Interviewer: The target is a YtkA-like domain-containing protein from a Gammaproteobacteria bacterium: MPSRLPLALALLFAPALAWNEAQTDFTVITEGGKLLAISSELSPLEINRMHDWRLRLTDGAGAPVTGARFEVQGGMPEHDHGLPTLPEVTDELEPGVYLLQGLRFHMPGRWLIEFGIRLGEDADGASLEFEL

The starting design is a 93-residue minibinder: MGKLEDELIVPLYFQTEDGKYGALVFYLYKYSGRYYLAAGLTDTYDTLEEVLKNAETLANFSDPPQRLDEEEFKKAKKILEVLKKQKKVFPIQ

A model of the two together, with the target as the first chain:
Amino acid sequence: MPSRLPLALALLFAPALAWNEAQTDFTVITEGGKLLAISSELSPLEINRMHDWRLRLTDGAGAPVTGARFEVQGGMPEHDHGLPTLPEVTDELEPGVYLLQGLRFHMPGRWLIEFGIRLGEDADGASLEFEL
Amino acid sequence: MGKLEDELIVPLYFQTEDGKYGALVFYLYKYSGRYYLAAGLTDTYDTLEEVLKNAETLANFSDPPQRLDEEEFKKAKKILEVLKKQKKVFPIQ
């Protein structure tokens, strides 16, 4: 029985796993041709668990797109309703990487998330659809 | 990393004139120092048991949650806590 006890002991003392911010859970192309790569704090997503996303926005050349303002809406198209929370982008953590706080997908099914993106006077947008 | 600092979910059950049951569900929460109130509405069902089991996950949230200040949050929380303890079924129409 050489390895079972040490593994069980390691599991008892393992630190809480940090959010793997390099992991990409979704990628969409914006209407304006930018790339929006999304990393979820909960990966895989979990029903009815409050969590955050990191949004990486890059242009067609791969350069970070800084100074964006986001408006985020979500809902379930088949149920004609929105999210039970108000997700908000609260910080640009580094150039082109934004913290979207306060997501909770309270029901299983098809979700649609819409990103309104403002870059100075220019408007852009993206949509993400997934099954949970 | 955000932090859920407080939450309160309160279903207010109702009965329609045709005898079906539903709930108006309030979701009051504080997340990373910001205060929010959402309200959602379930479909109606033939029995109260159907709504009691899952009102909080059955609610449709058609409007975005409202941002509140701290005083609005405290007032809403006090009211909702009283309503939660009552567990009444309100007739409508």
């Amino acid at each position: 029985m050489p390895s079972r006890l040490p593994l069980a002991l390691a599991l008892l003392f393992a630190p809480a796993l940090a959010w793997n911010e390099a992991q990409t859970d979704f990628t969409v192309i914006t209407e304006g041709g930018k790339l929006l790569a999304i990393s979820s704090e909960l990966s895989p997503l979990e029903i009815n668990r409050m969590h955050d996303w990191r949004l990486r926005l890059t242009d067609g050349a791969g350069a970070p797109v800084t100074g964006a303002r986001f408006e985020v809406q979500g809902g379930m198209p088949e149920h004609d309703h929105g999210l039970p929370t108000l997700p908000e982008v609260t910080d640009e953590l580094e150039p082109g990487v934004y913290l979207l706080q306060g997501l909770r997908f309270h029901m299983p099914g098809r979700w649609l998330i819409e990103f309104g993106i403002r870059l100075g006077e220019d408007a852009d947008g993206a949509s993400l659809e997934f099954e949970l | 990393m955000g932090k859920l600092e407080d939450e309160l979910i309160v279903p207010l059950y109702f009965q329609t004139e045709d005898g079906k049951y539903g709930a108006l569900v309030f979701y009051l929460y504080k997340y990373s120092g910001r205060y929010y109130l959402a309200a959602g509405l379930t479909d109606t069902y033939d029995t109260l048991e159907e709504v009691l089991k899952n009102a909080e996950t059955l609610a449709n949230f058609s409007d975005p949650p409202q941002r509140l200040d701290e005083e609005e949050f405290k007032k809403a929380k006090k009211i909702l806590e009283v309503l939660k303890k009552q567990k009444k079924v309100f007739p409508i129409q």

Where do they meet?

Designer: The binder's second and third strands and nearby loops cover the target's stretch from His81 to Glu88, along with its Met50, Asp52, Gln101, Arg104 and His106. Every structure and outcome here is a computed prediction, with nothing measured in an assay.

Interviewer: Suppose the binder takes histidine in place of Tyr31, leucine in place of Glu56 and leucine in place of Phe61. Which way does binding move?

Designer: Sharply downward, most likely. Tyr31 lies against the target's Met50, Asp52, Gln101 and Gly102 and hydrogen-bonds to Asp52, while Phe61 rests on the target's Pro84 and His106. Glu56 hardly reaches the target. The variant has no reliable placement, perhaps because two large rings give way to smaller side chains. The start remains the working design.

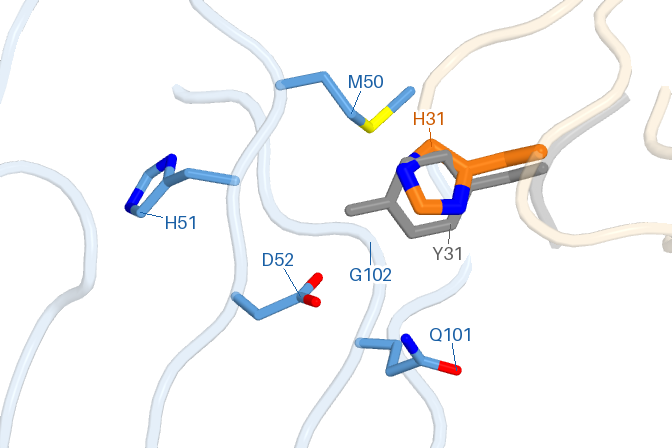
Histidine in place of Tyr31, overlaid on the earlier pose near Met50, Asp52 and Gln101, with the old side chain gray, the new one orange and target residues blue. These views use one predicted model apiece and draw its polar contacts as dashes; the text goes by what most predictions agree on, which may be fewer bonds.

Interviewer: Evaluate valine in place of Tyr29, leucine in place of Arg34 and valine in place of Ser62: better, worse or equivalent?

Designer: Worse, by prediction. Tyr29 contacts the target's Met50 and Thr85 and hydrogen-bonds to its Leu86 backbone. Arg34 forms a salt bridge with the target's Glu88 and a hydrogen bond with its Gln101. Ser62 is peripheral. Greasy side chains cannot supply those polar links, which may explain the uncertain docking.

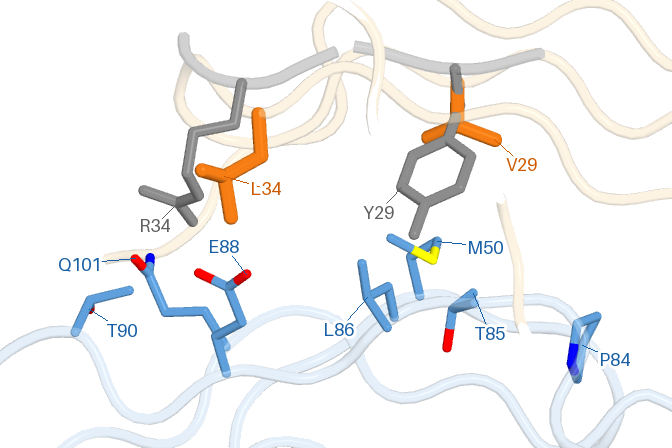
Valine in place of Tyr29 and leucine in place of Arg34, near the target's Met50, Leu86 and Glu88.

Interviewer: Is tyrosine in place of Phe61 expected to raise affinity?

Designer: No, little change is expected. The ring stays on the target's Pro84 and His106 and adds Leu83, and the backbone hydrogen bond to its Gly82 survives. The binder's Glu7 loses its salt bridge to the target's Arg104. The extra hydroxyl seems tolerated, but the working design keeps phenylalanine.

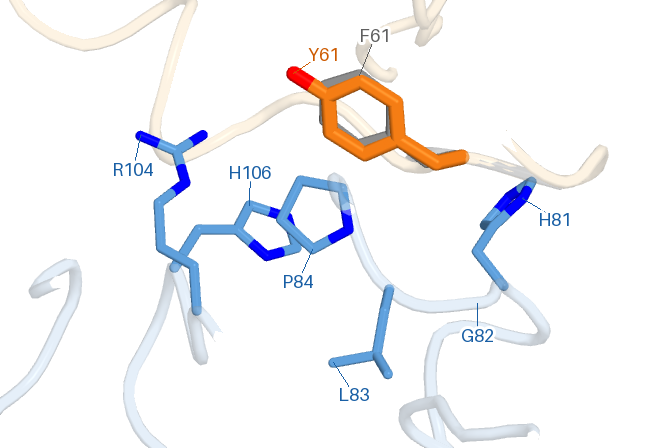
Tyrosine in place of Phe61, beside the target's Gly82, Pro84 and His106.

Interviewer: If the working design acquires phenylalanine in place of Tyr27 and serine in place of Tyr36, where does binding go?

Designer: Probably down. Tyr27 sits on the target's Pro84 and Arg104, hydrogen-bonding to the arginine, and Tyr36 sits on its Leu86 and bonds to its Glu88. Phenylalanine lacks the hydroxyl and serine lacks the reach, so either could account for the poorly defined complex.

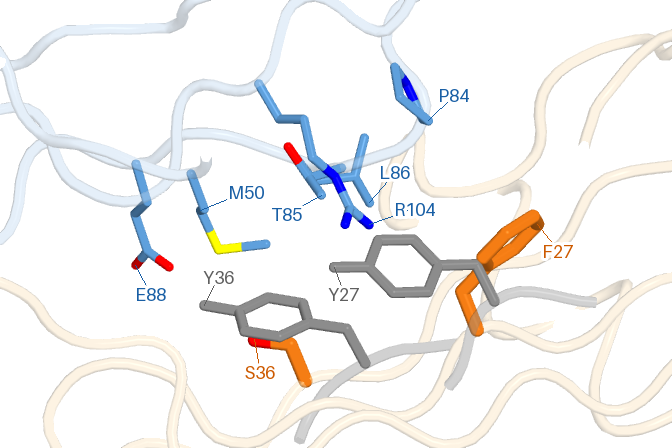
Phenylalanine in place of Tyr27 and serine in place of Tyr36, near the target's Arg104, Leu86 and Glu88.

Interviewer: How do you rate alanine in place of Tyr27, leucine in place of Ala59 and glutamine in place of Pro65?

Designer: As a worse binder in the model. Besides Tyr27's contacts, this puts at risk Ala59's backbone hydrogen bond to the target's His106 and Pro65's fit against its Thr85 and Leu86. Losing a ring and loosening the loop could both hurt, but no dependable structure shows which.

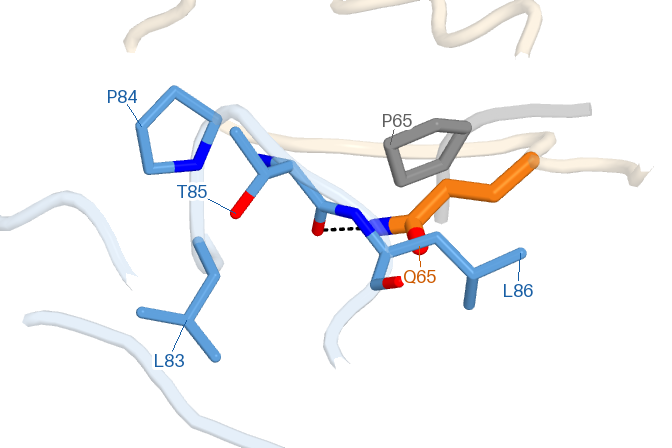
Glutamine in place of Pro65, near the target's Thr85 and Leu86.

Interviewer: Should asparagine in place of Ser32 increase affinity?

Designer: No, a decrease is expected. Ser32, in a loop, only grazes the target's Gln101, yet the variant's placement becomes doubtful. The contacts don't explain this.

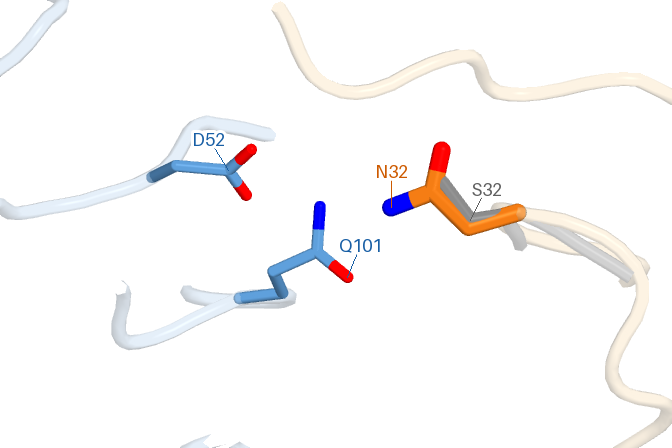
Asparagine in place of Ser32, near the target's Asp52 and Gln101.

Interviewer: Imagine histidine in place of Gly2 and serine in place of Tyr31. Which direction then?

Designer: Steeply down, most likely. Both original residues hydrogen-bond to the target's Asp52, Gly2 through its backbone. Serine cannot cover the surface that tyrosine does, and histidine may crowd the spot. The model settles on no arrangement.

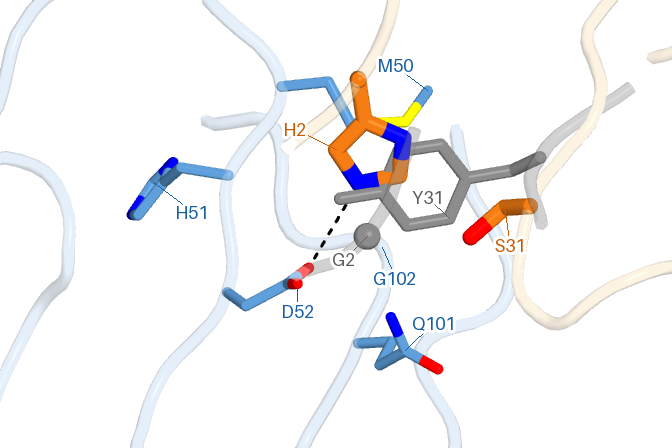
Serine in place of Tyr31 and histidine in place of Gly2, near the target's Met50, Asp52 and Gln101.

Interviewer: Evaluate tyrosine in place of Glu7, arginine in place of Tyr36 and leucine in place of Phe61.

Designer: A much worse binder is predicted, with no trustworthy docking. The mutations remove the charge that pairs with the target's Arg104 and the rings on its Leu86 and Pro84. Arginine could in principle pair with the target's Glu88, but nothing here suggests that compensates.

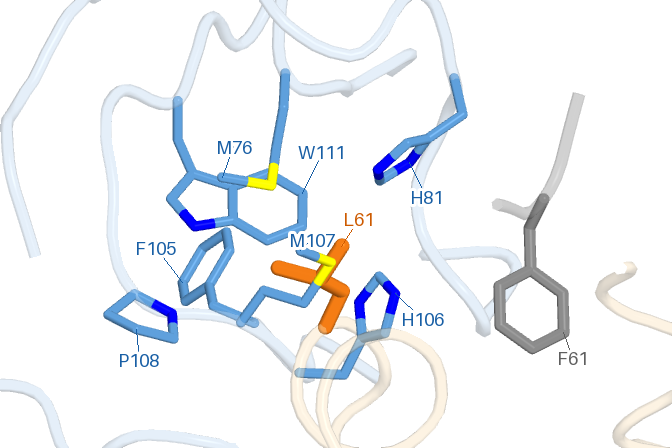
Leucine in place of Phe61, overlaid on the earlier pose near the target's His81, His106 and Met107.

Interviewer: Is phenylalanine in place of Ser62 expected to strengthen binding?

Designer: Yes, an increase is expected, and this becomes the working design. Serine skims the target's Asp80, His81 and Gly82, whereas phenylalanine just brushes its Leu83. The binder's Asn60 also loses its hydrogen bond to the target's His81. The gain belongs to this one mutation, though the contacts offer no clear reason for it.

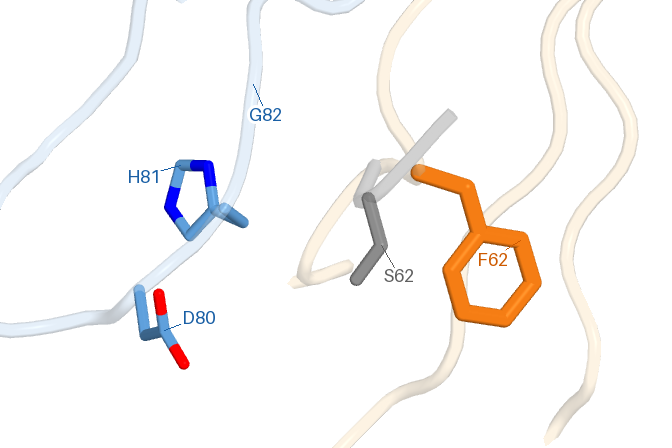
Phenylalanine in place of Ser62, near the target's Asp80, His81 and Gly82.

Interviewer: Suppose that design gets glutamine in place of Met1, arginine in place of Tyr31 and tryptophan in place of Asp63. How does binding move?

Designer: Far downward, most likely. Met1 now leans on the target's Leu99, and Asp63 is only loosely near its Gln73 and Gly82. Tyr31 has the most to lose: arginine might pair with the target's Asp52, but is probably a poor substitute for a flat ring. The variant cannot be placed with certainty.

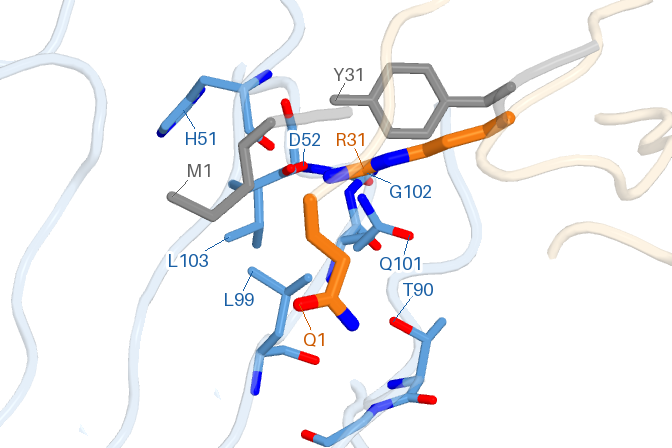
Arginine in place of Tyr31 and glutamine in place of Met1, overlaid on the earlier pose near the target's Asp52, Leu99 and Gln101.

Interviewer: Leucine in place of Tyr27: better, worse or equivalent?

Designer: Much worse, the model predicts, and the binding arrangement is lost. Here Tyr27 both lies against the target's Arg104 and hydrogen-bonds to it. This step isolates the position, and I infer that hydrophobic bulk is not enough. Leucine offers arginine neither an aromatic face nor a hydroxyl.

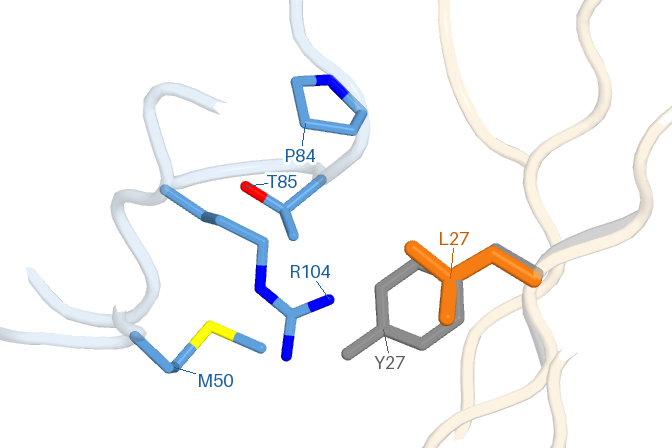
Leucine in place of Tyr27, near the target's Pro84 and Arg104.

Interviewer: Are asparagine in place of Ser32 and phenylalanine in place of Glu56 expected to raise affinity?

Designer: Yes, a rise is expected, and both carry forward. Asn32 now contacts and hydrogen-bonds to the target's Gln101. Glu56, on the helix, has no lasting contact, but Phe56 nestles against the target's Asn48, Pro84, Arg104 and His106. The binder's Ala38 also reaches Pro84, while Tyr27 stops packing against Arg104 but keeps its hydrogen bond. Asn32 alone is unfavorable on the starting design, so the new ring is a tempting explanation, but it is never tested alone and the background differs.

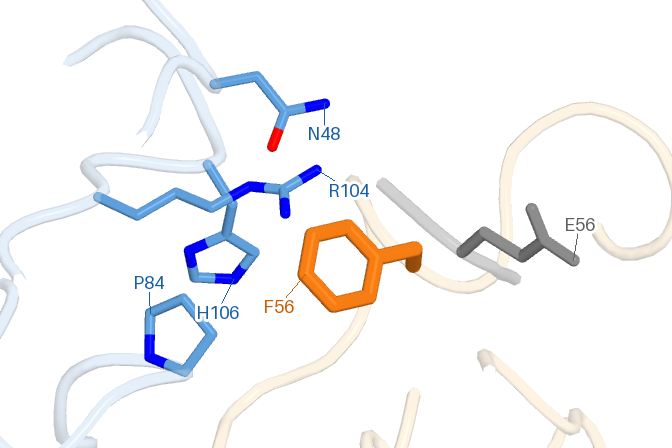
Phenylalanine in place of Glu56, among the target's Asn48, Pro84, Arg104 and His106.

Interviewer: What if the working design takes phenylalanine in place of Tyr27, aspartate in place of Tyr36 and tyrosine in place of Phe61?

Designer: Binding most likely falls a long way, and the docking is unresolved. Tyr61 is neutral in its earlier step, so I suspect the others. Phe27 cannot keep the hydrogen bond to the target's Arg104, and Asp36 abandons its Leu86 while bringing negative charge near its Glu88.

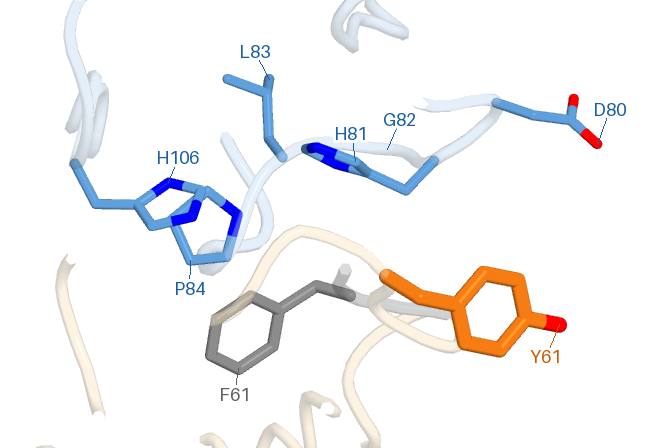
Tyrosine in place of Phe61, near the target's Gly82, Pro84 and His106.

Interviewer: Evaluate isoleucine in place of Tyr27 and methionine in place of Ala38.

Designer: Far worse, as modelled, with no convincing complex. Both original residues touch the target's Pro84. Isoleucine, like leucine, cannot hydrogen-bond to its Arg104, and methionine may be too long for the space alanine fills.

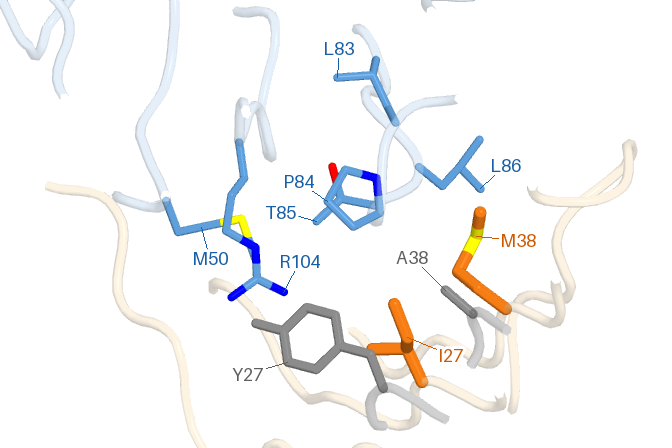
Isoleucine in place of Tyr27 and methionine in place of Ala38, near the target's Pro84 and Arg104.

Interviewer: Would you expect arginine in place of Tyr31 and methionine in place of Phe61 to increase affinity?

Designer: No, a large decrease is expected. Flexible chains replace the rings on the target's Met50 and Asp52 and on its Leu83, Pro84 and His106. They plausibly hold those surfaces less well, though the variant's position is too uncertain to say.

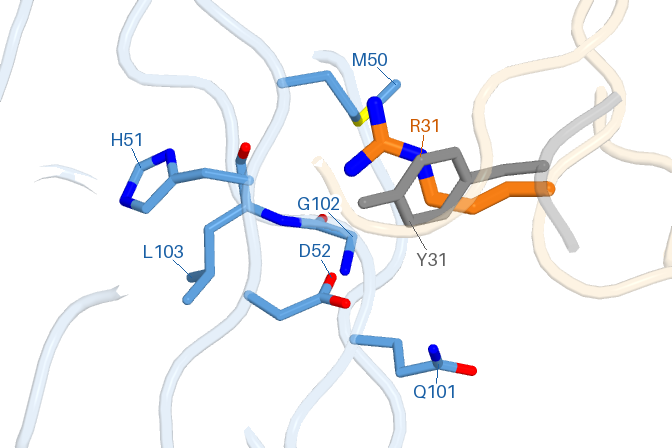
Arginine in place of Tyr31, overlaid on the earlier pose near the target's Met50, Asp52 and Gln101.

Interviewer: With tryptophan in place of Met1, proline in place of Glu7 and arginine in place of Tyr36, which way would binding go?

Designer: Strongly down, in all likelihood, with no stable placement. Met1, now against the target's Glu41, keeps changing partners and seems an unlikely anchor. Proline removes the salt bridge to the target's Arg104 and may disrupt the binder's first strand, while Tyr36's ring again leaves the target's Leu86.

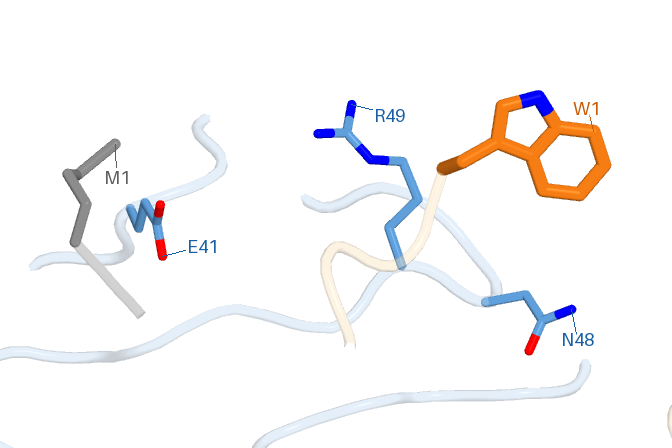
Tryptophan in place of Met1, overlaid on the earlier pose near the target's Glu41, Asn48 and Arg49.

Interviewer: How would you judge tryptophan in place of Tyr29, asparagine in place of Arg34 and threonine in place of Asn60?

Designer: Much worse, by prediction. Tryptophan is aromatic but lacks the hydroxyl for the target's Leu86 backbone, and asparagine cannot form a salt bridge with its Glu88. Asn60's hydrogen bond to the target's His81, present again in the working design, is also at stake. Without a credible structure, I cannot separate these.

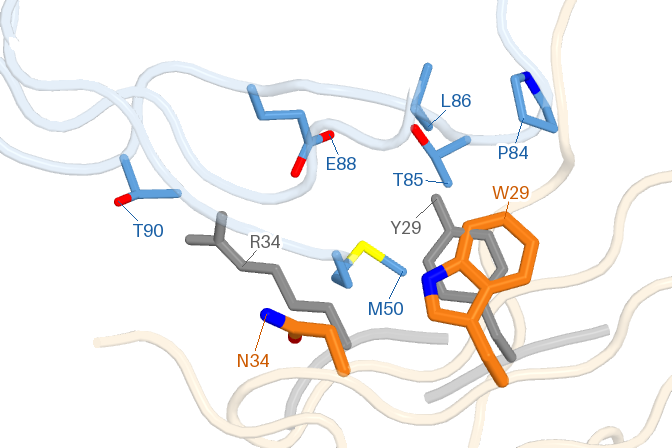
Tryptophan in place of Tyr29 and asparagine in place of Arg34, near the target's Met50, Leu86 and Glu88.

Interviewer: Is affinity expected to rise with proline in place of Tyr13, lysine in place of Gln15 and tyrosine in place of Phe61?

Designer: Yes, an increase is expected, and all three join the working design. Positions 13 and 15 make no persistent target contact before or after. Tyr61 shifts from the target's Gly82, Leu83, Pro84 and His106 to its Asp80 and His81. The binder's Asn60 gains the target's His79 and Met107, Phe62 settles on its Leu83, and Ala38 leaves its Pro84. The loop appears to rearrange, but no single mutation can take the credit.

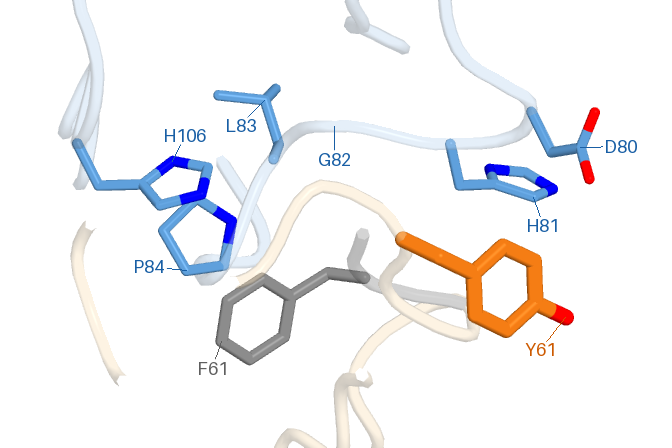
Tyrosine in place of Phe61, near the target's Asp80, His81 and Pro84.

Interviewer: Suppose it acquires lysine in place of Glu17, isoleucine in place of Val51 and tyrosine in place of Asn60. Which direction?

Designer: Upward, most likely, and these are kept. Neither position 17 nor 51 holds on to the target, before or after. Tyr60 retains the target's His79 and Met107 and adds His81, a patch that plausibly suits a broad ring, though the other mutations may contribute. Tyr61 leaves His81 and regains its backbone bond to the target's Gly82. The binder's Asn32 and Ala38 again pack against the target's Gln101 and Pro84, while Phe62 loses its Leu83 and Pro84 contacts.

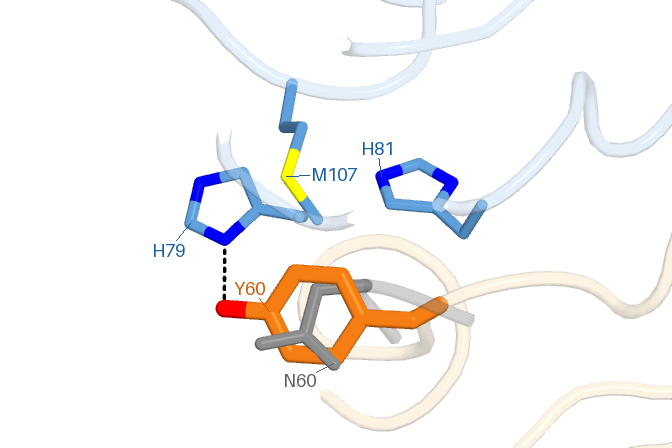
Tyrosine in place of Asn60, against the target's His79, His81 and Met107.

Interviewer: Which design comes out best overall?

Designer: That one, predicted to bind far better than the start, with a confidently modelled interface: MGKLEDELIVPLPFKTKDGKYGALVFYLYKYNGRYYLAAGLTDTYDTLEEILKNAFTLAYYFDPPQRLDEEEFKKAKKILEVLKKQKKVFPIQ

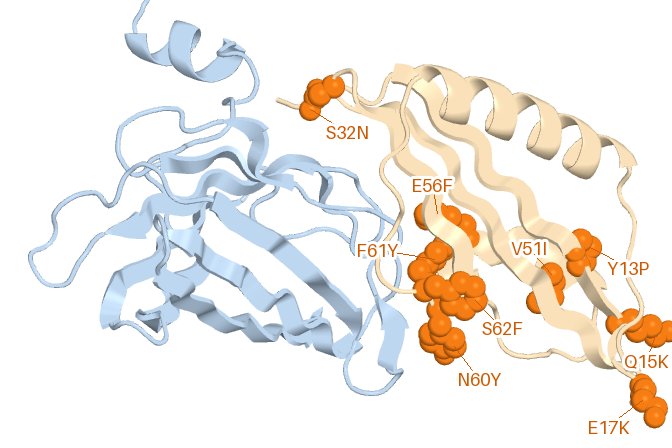
The whole final complex, with the target pale blue, the binder pale orange and side chains that differ from the start as orange spheres.

Interviewer: So what does this target want from a binder?

Designer: The predictions favor a row of tyrosines that both pack and hydrogen-bond: Tyr27 to the target's Arg104, Tyr29 to its Leu86 backbone, Tyr31 to its Asp52 and Tyr36 to its Glu88. Every variant replacing one fares worse, although only position 27 is tested alone. Around them, the best design pairs Glu7 with the target's Arg104, and Arg34 and Arg67 with its Glu88. It keeps Gly2 and Ala59 for backbone hydrogen bonds, a small Ala38 by the target's Pro84, and Pro65 on its Thr85 and Leu86.

They also favor aromatics on the helix and following loop: Phe56 by the target's Pro84 and His106, Tyr60 on its His79, His81 and Met107, phenylalanine or tyrosine at 61, and Phe62, whose benefit remains unexplained. Asn32 can bond to the target's Gln101, but appears to depend on context. Avoid trading the interface rings for small, aliphatic or charged side chains, stripping hydroxyls from the strand tyrosines, or putting negative charge beside the target's Glu88.